Review of a minibinder against a DUF6869 domain-containing protein

The starting design is a 68-residue minibinder that lays its second and third helices against a largely helical site on a DUF6869 domain-containing protein from Alphaproteobacteria. All structures and effects described here come from computation, not experiment.

Target sequence: MVYHDYYRTYGKAKEAFLDIHADDIETFQFTYDDPDLGLALVTLCASMYDEPDFLFLVSAGPLEDILRKPDQNILARVVAEARKSARFRWMLTGIFLHAISDVTRPVIVLAIGTMTDADPLPPR

Starting design: MIKFEFTSDLSEEEKERLGRIVSELAEKDKIIKLLVKMHNEAKDPDRKERIENLLINQIQKKYPEYLQ

Modelled complex:
């Protein structure tokens, strides 16, 4: 079989795997009033799953929501996790920075460092 | 019906009791259902333990009557 057929079959399997996660993304809505739980779930997702599209959705949705008005404890945990996990830094690049406050934004930019959303998903 | 099994260093009686509670609550609470799914997919003891702690915390906050 030619390479193009293999990659198209792989792409279809990856899309089916993202469908398995559809309920997972929606379930994060129930952590709106519990950002400690939401952040714990985000960091678990980063450590357990290798799908860049899924991790981007977790970043652009739940993680961004957590960081709109984070308290000091949440912000400290985010900074600490970014120092420990290249994957979490990569996920922070998925946040729409204009959606978060002027006070929080510089902290997140510094935590991201030189990572960009053009980088491949780092290994676990 | 698949019973949830805690892997934490708890007594066998506590693991059986908490496992039944989680199995029941996963049918009606989406957070608990997600945590059960993630527990099934976790491949190492440290991640399983983190998920088990989150399950206990969730039960304590929303369903403390189950822990009587």
């Amino acid at each position: 079989m030619v390479y193009h057929d293999y990659y198209r079959t792989y792409g279809k399997a990856k899309e089916a795997f993202l469908d398995i996660h559809a309920d997972d993304i929606e379930t994060f809505q129930f952590t709106y009033d519990d950002p400690d739980l939401g952040l714990a779930l985000v960091t678990l997702c980063a450590s357990m799953y290798d799908e860049p599209d899924f991790l981007f959705l977790v970043s652009a949705g739940p993680l961004e929501d957590i960081l709109r008005k984070p308290d000091q404890n949440i912000l400290a945990r985010v900074v600490a996790e970014a120092r420990k996990s290249a994957r979490f830094r990569w996920m922070l690049t998925g946040i729409f920075l204009h959606a978060i406050s002027d006070v929080t934004r510089p902290v997140i930019v510094l935590a991201i460092g030189t990572m960009t959303d053009a980088d491949p998903l780092p290994p676990r | 019906m698949i019973k949830f099994e805690f892997t934490s260093d708890l007594s066998e009686e506590e693991k059986e009791r908490l496992g039944r509670i989680v199995s029941e609550l996963a049918e009606k609470d989406k957070i608990i259902k997600l945590l059960v799914k993630m527990h099934n997919e976790a491949k190492d003891p440290d991640r399983k333990e983190r998920i088990e702690n989150l399950l206990i915390n969730q039960i304590q906050k929303k369903y403390p009557e189950y822990l009587q």

On the binder's second helix, Lys30, Ile31, Leu34, Leu35 and Met38 cover a mostly nonpolar stretch of the target that includes Phe30, Leu37, Leu41, Leu44 and Met48. Alongside them, binder Lys37 forms a salt bridge with target Asp24, and binder Glu41 hydrogen-bonds to target Tyr49. From the third helix, Arg47 and Arg50 hydrogen-bond to the target's Ser47 and Thr43, Ile51 and Leu54 rest on its Leu44 and Ala40, and Lys61 pairs with its Asp34.

With tyrosine in place of the binder's Phe6, predicted affinity improves over the starting design. Neither ring at this loop position touches the target consistently, so the contacts do not explain the gain. Tyr6 is carried forward.

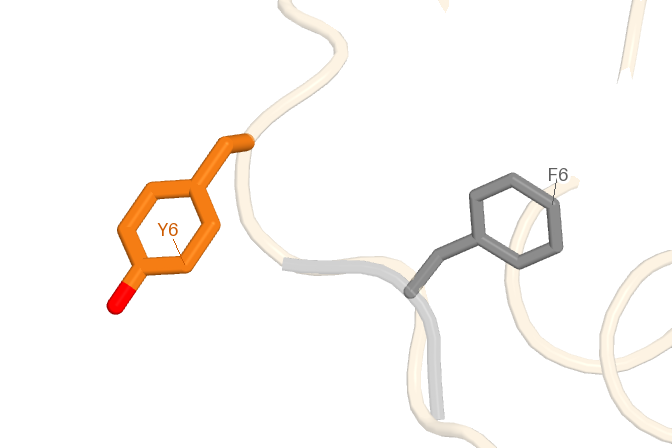
Tyrosine in place of Phe6, with the old binder laid onto the new pose and no target residue near enough to draw; close-ups show old side chains gray, new ones orange and target residues blue. Each close-up shows one of several predicted models, with close polar atoms joined by dashes; the text counts only contacts that most of the models share.

Predicted binding with phenylalanine in place of Ile2 and proline in place of Lys30 is improved. Position 2 stays clear of the target, Pro30 lies against target Phe30 as the lysine does, and binder Met38 regains a contact with target Cys45. Proline often suits the start of a helix, but neither substitution can be credited alone. Both join the running best.

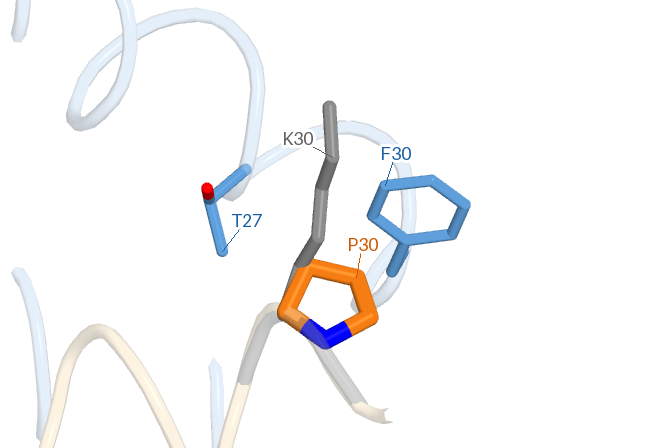
Proline in place of Lys30, with target Thr27 and Phe30.

The next candidate carries glutamate in place of Pro30, and its binding is predicted to be far weaker than that of the running best. The contact with target Phe30 gives way to no reliable binding arrangement at all. Since both lysine and proline sit against that ring, the trouble may be a negative charge near an aromatic face on an already acidic target.

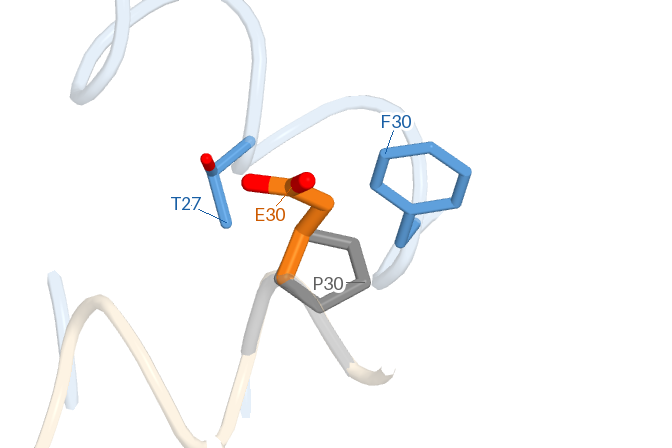
Glutamate in place of Pro30, laid onto the earlier pose, with target Thr27 and Phe30.

Phenylalanine in place of Lys37 brings a steep decline in predicted affinity. The lysine forms a salt bridge with target Asp24, which an uncharged ring cannot do, and the candidate finds no convincing position on the target. That charge pair may help locate the helix.

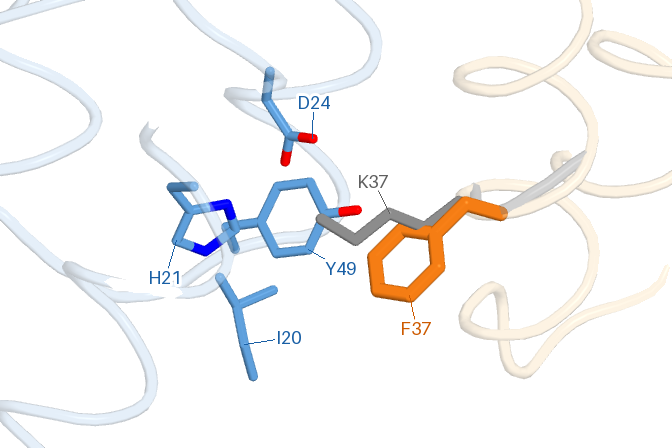
Phenylalanine in place of Lys37, laid onto the earlier pose, with target Ile20, His21, Asp24 and Tyr49.

Binding with glutamine in place of Lys37 is predicted to be impaired. The salt bridge disappears and the binder shifts, bringing Gln37 against target Ala13. Binder Pro30 moves from target Phe30 to Ile20, and binder Leu34 leaves target Asp24 for Ala13 and Phe17. Polarity without positive charge seems insufficient to hold the original position.

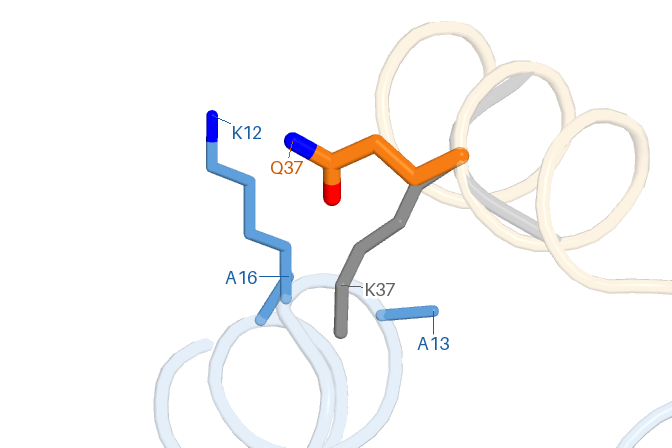
Glutamine in place of Lys37, with the old binder laid onto the new pose and target Lys12, Ala13 and Ala16 drawn.

Here the candidate has phenylalanine in place of Ile31 and leucine in place of Lys37, and its modelled binding is much weaker than that of the running best. Ile31 normally nestles against the target's Thr27, Phe30 and Leu37, but this candidate yields no dependable complex. Losing the lysine's salt bridge could be enough, so the ring at position 31 cannot be judged separately.

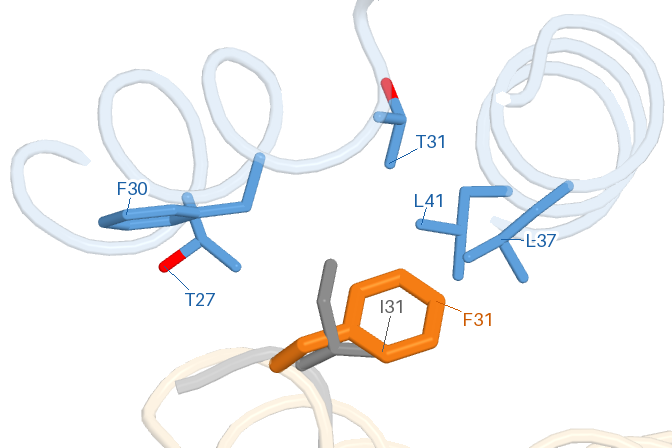
Phenylalanine in place of Ile31, laid onto the earlier pose, with target Thr27, Phe30, Thr31, Leu37 and Leu41.

For tyrosine in place of Ala42 together with glutamate in place of Leu54, predicted affinity falls sharply. The original residues lie against target Met48 and Ala40 respectively, and with both replaced the binder's placement is uncertain. A bulky ring in the loop or a charge on a nonpolar patch could each be responsible.

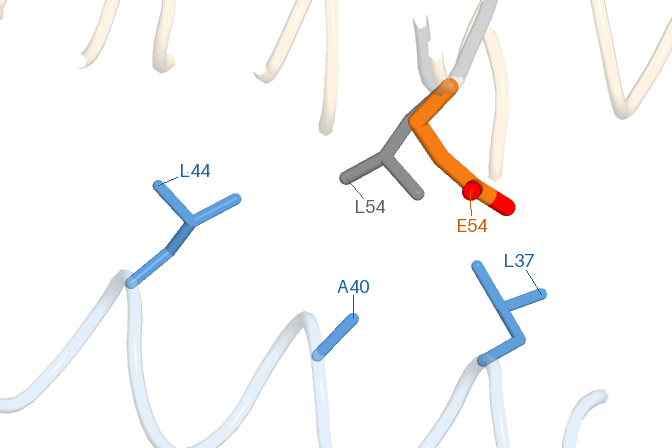
Glutamate in place of Leu54, laid onto the earlier pose, with target Leu37, Ala40 and Leu44.

Predicted binding with proline in place of Arg47 is greatly improved. The arginine's hydrogen bonds to target Ser47 are lost, and the proline settles against target Met48. Binder Glu41 gains a hydrogen bond to target His21, while binder Ile31 lets go of target Thr27 and Leu37. A compact, rigid residue probably suits both the methionine and this early part of the third helix better than a long, flexible one. Pro47 enters the running best.

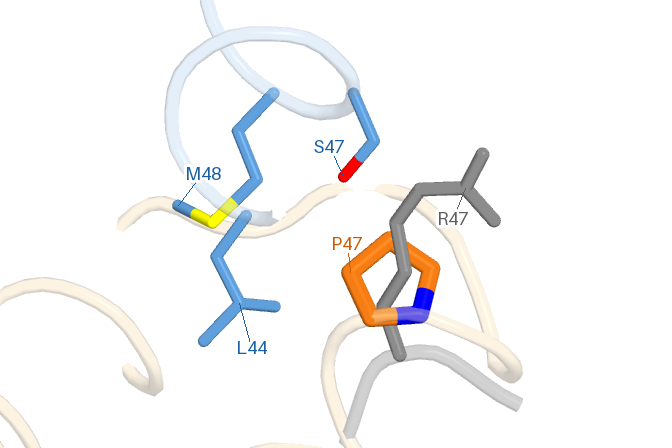
Proline in place of Arg47, with target Leu44, Ser47 and Met48.

The candidate with tyrosine in place of Leu35 is expected to bind far more weakly than the running best. The leucine only grazes target Leu41, yet the tyrosine leaves no credible docked arrangement. A light contact need not mean spare room, and the larger ring may crowd the interface or the binder's own fold.

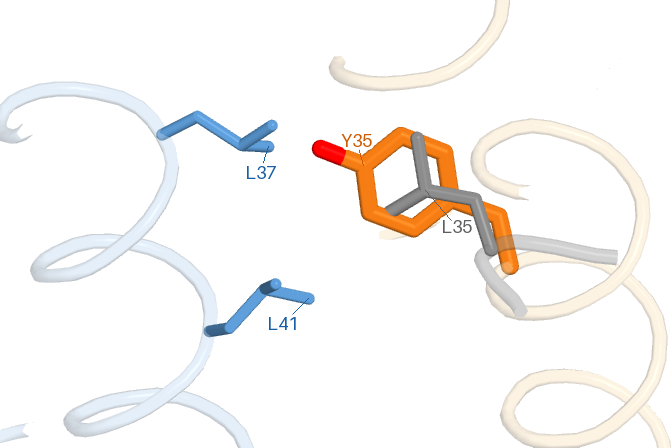
Tyrosine in place of Leu35, with target Leu37 and Leu41.

Isoleucine in place of Leu34, combined with lysine in place of Glu41, gives a large decline in predicted affinity. Where the leucine lies against target Asp24 and Thr27, the isoleucine only brushes Thr27. Lys41 exchanges the glutamate's hydrogen bonds to target His21 and Tyr49 for packing on Tyr49 and a salt bridge with target Asp19. Binder Lys37 also loses its hydrogen bond to the backbone of target Ile20. The new charge pair apparently cannot offset these losses, though neither substitution is isolated.

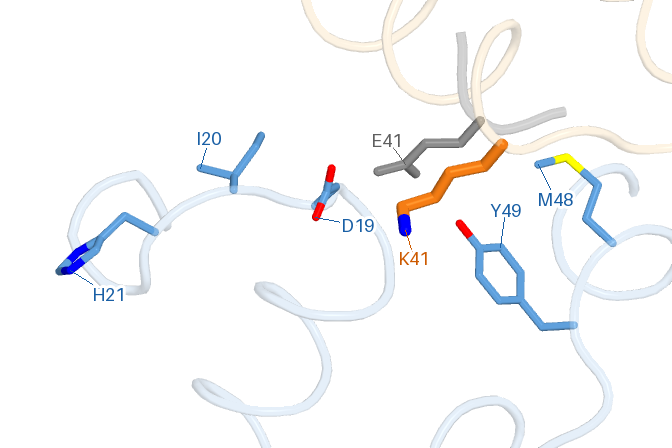
Lysine in place of Glu41, with target Asp19, Ile20, His21, Met48 and Tyr49.

Modelled binding with glutamate in place of Ala42 is preserved. Both side chains touch target Met48. Binder Leu34 and Leu35 gain packing on target Leu41, while binder Glu41 loses its bond to target His21 and binder Pro47 leaves Met48. These changes may roughly cancel, and the running best keeps Ala42.

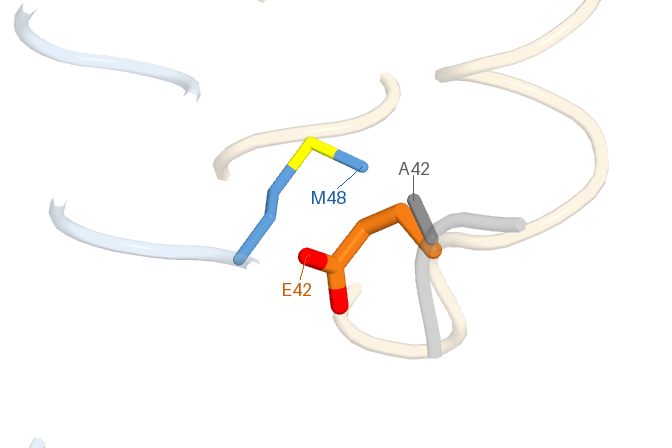
Glutamate in place of Ala42, with target Met48.

A candidate with glycine in place of Ala26 is predicted to bind on par with the running best. Neither residue at this first-helix position makes lasting contact with the target, which fits the lack of effect. Ala26 stays.

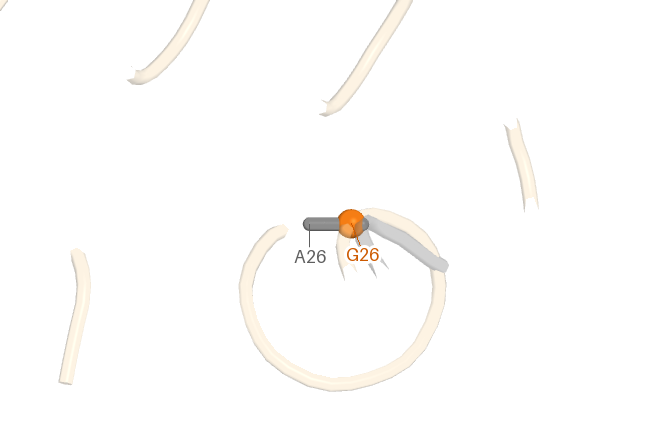
Glycine in place of Ala26, with no target residue near enough to draw.

With isoleucine in place of both Leu34 and Lys37, predicted affinity declines. The binder slides away from target Asp24, so that Ile34 meets the target's Ala16, Phe17 and Ile20, and Ile37 meets its Lys12 and Ala13. Binder Pro30 again leaves target Phe30. The resemblance to the glutamine candidate points toward the missing lysine, although Ile34 may contribute.

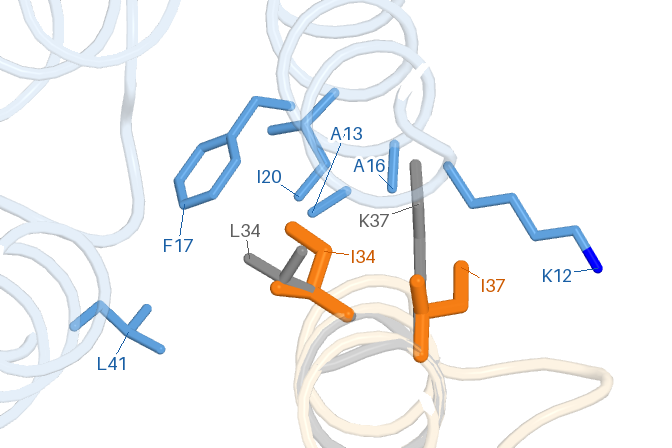
Isoleucine in place of Leu34 and Lys37, with the old binder laid onto the new pose and target Lys12, Ala13, Ala16, Phe17, Ile20 and Leu41 drawn.

Binding with isoleucine in place of Leu54 is predicted to be essentially unchanged. The leucine's packing on target Ala40 becomes light contact with target Leu37, Ala40 and Leu44, and binder Leu35 gains packing on target Leu41. This patch seems to accept either aliphatic shape. Leu54 is retained.

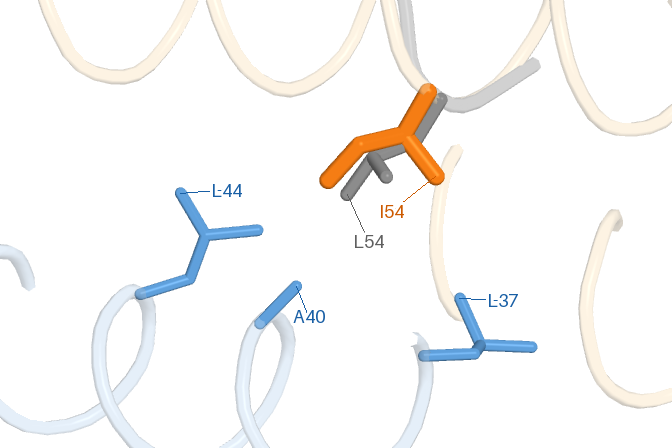
Isoleucine in place of Leu54, with target Leu37, Ala40 and Leu44.

This candidate pairs glutamate in place of Arg50 with phenylalanine in place of Leu54, and its predicted binding is far weaker than that of the running best. Glu50 still touches target Leu44 but lacks the arginine's hydrogen bond to target Thr43, while Phe54 covers target Ala40 and Leu44. The lost bond, the reversed charge or the added bulk could explain the drop.

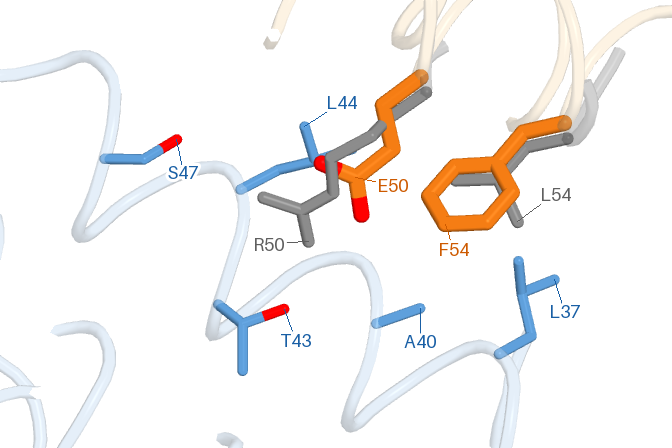
Glutamate in place of Arg50 and phenylalanine in place of Leu54, with target Leu37, Ala40, Thr43, Leu44 and Ser47.

Alanine in place of Glu41 lowers predicted affinity relative to the running best. The methyl group touches target Tyr49 but cannot make the glutamate's hydrogen bonds to that residue and to target His21. Binder Leu34 picks up target Phe28, seemingly too little to compensate. Like the lysine tried here, alanine lacks a side-chain hydrogen-bond acceptor, which may be what this spot needs.

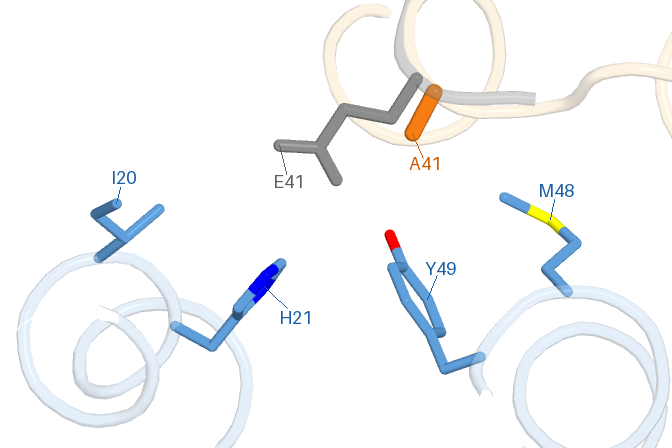
Alanine in place of Glu41, with target Ile20, His21, Met48 and Tyr49.

Computed binding with tyrosine in place of Lys37 is impaired. The lysine's links to target Asp24 and the Ile20 backbone vanish, and the ring lies instead against target Lys12, Ala13 and Ala16. Binder Pro30 and Leu34 also change partners, suggesting that aromatic packing is a poor exchange for the charge pair.

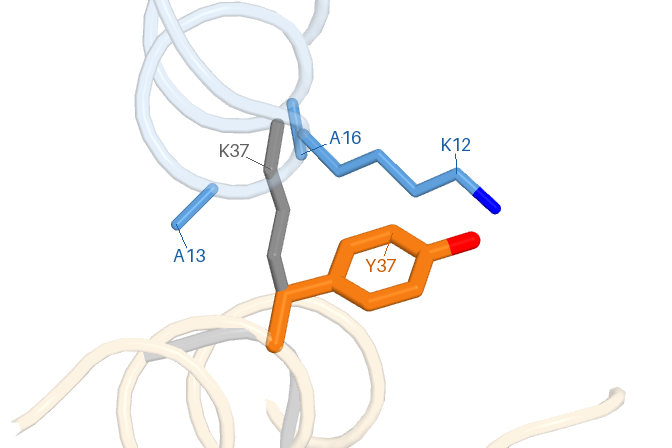
Tyrosine in place of Lys37, with the old binder laid onto the new pose and target Lys12, Ala13 and Ala16 drawn.

Glutamine in place of Lys37 is assessed again, now with Pro47 present, and predicted binding is weaker than that of the running best. Gln37 once more trades target Asp24 for Ala13, while binder Pro30 leaves target Phe30 and binder Leu34 leaves target Asp24 and Thr27. The need for the lysine appears to persist despite the altered third helix.

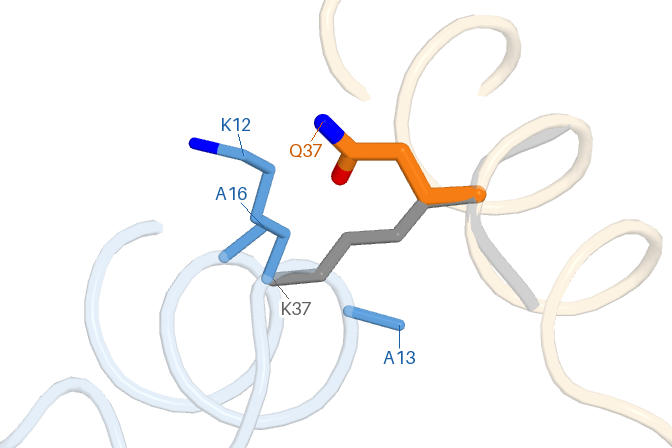
Glutamine in place of Lys37, with the old binder laid onto the new pose and target Lys12, Ala13 and Ala16 drawn.

The best design overall carries Phe2, Tyr6, Pro30 and Pro47. It is predicted to bind far better than the start, through a confidently modelled interface that also includes a salt bridge from binder Asp44 to target Arg124.

Final design: MFKFEYTSDLSEEEKERLGRIVSELAEKDPIIKLLVKMHNEAKDPDPKERIENLLINQIQKKYPEYLQ

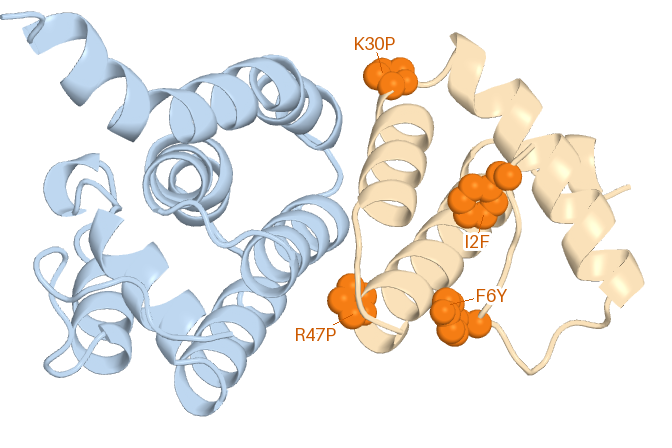
The final complex, with the target pale blue, the binder pale orange and the side chains that differ from the start as orange spheres.

The predictions favor a binder that covers the target's nonpolar surface with moderately sized side chains and holds its position through polar contacts. The clearest requirement is lysine at binder position 37, facing target Asp24 and the Ile20 backbone, since every uncharged replacement tried lowers predicted binding. Position 41 favors glutamate beside target Tyr49 and His21. Position 47 favors proline against target Met48, and proline also suits position 30 against target Phe30, though its benefit is not separated from that of Phe2. Tyr6 helps for reasons the interface does not reveal.

The models also support keeping leucine at binder positions 34 and 35, and leucine or isoleucine at 54 over target Ala40. Binder Ile31, Leu34 and Arg50 are changed only in paired substitutions, and Met38, Ile51 and Lys61 are untested, so the case for them rests mainly on their contacts. Position 42 accepts alanine or glutamate, and position 26 alanine or glycine. The changes to avoid, on these predictions, are glutamate at 30, tyrosine at 35, alanine at 41 and any loss of the positive charge at 37.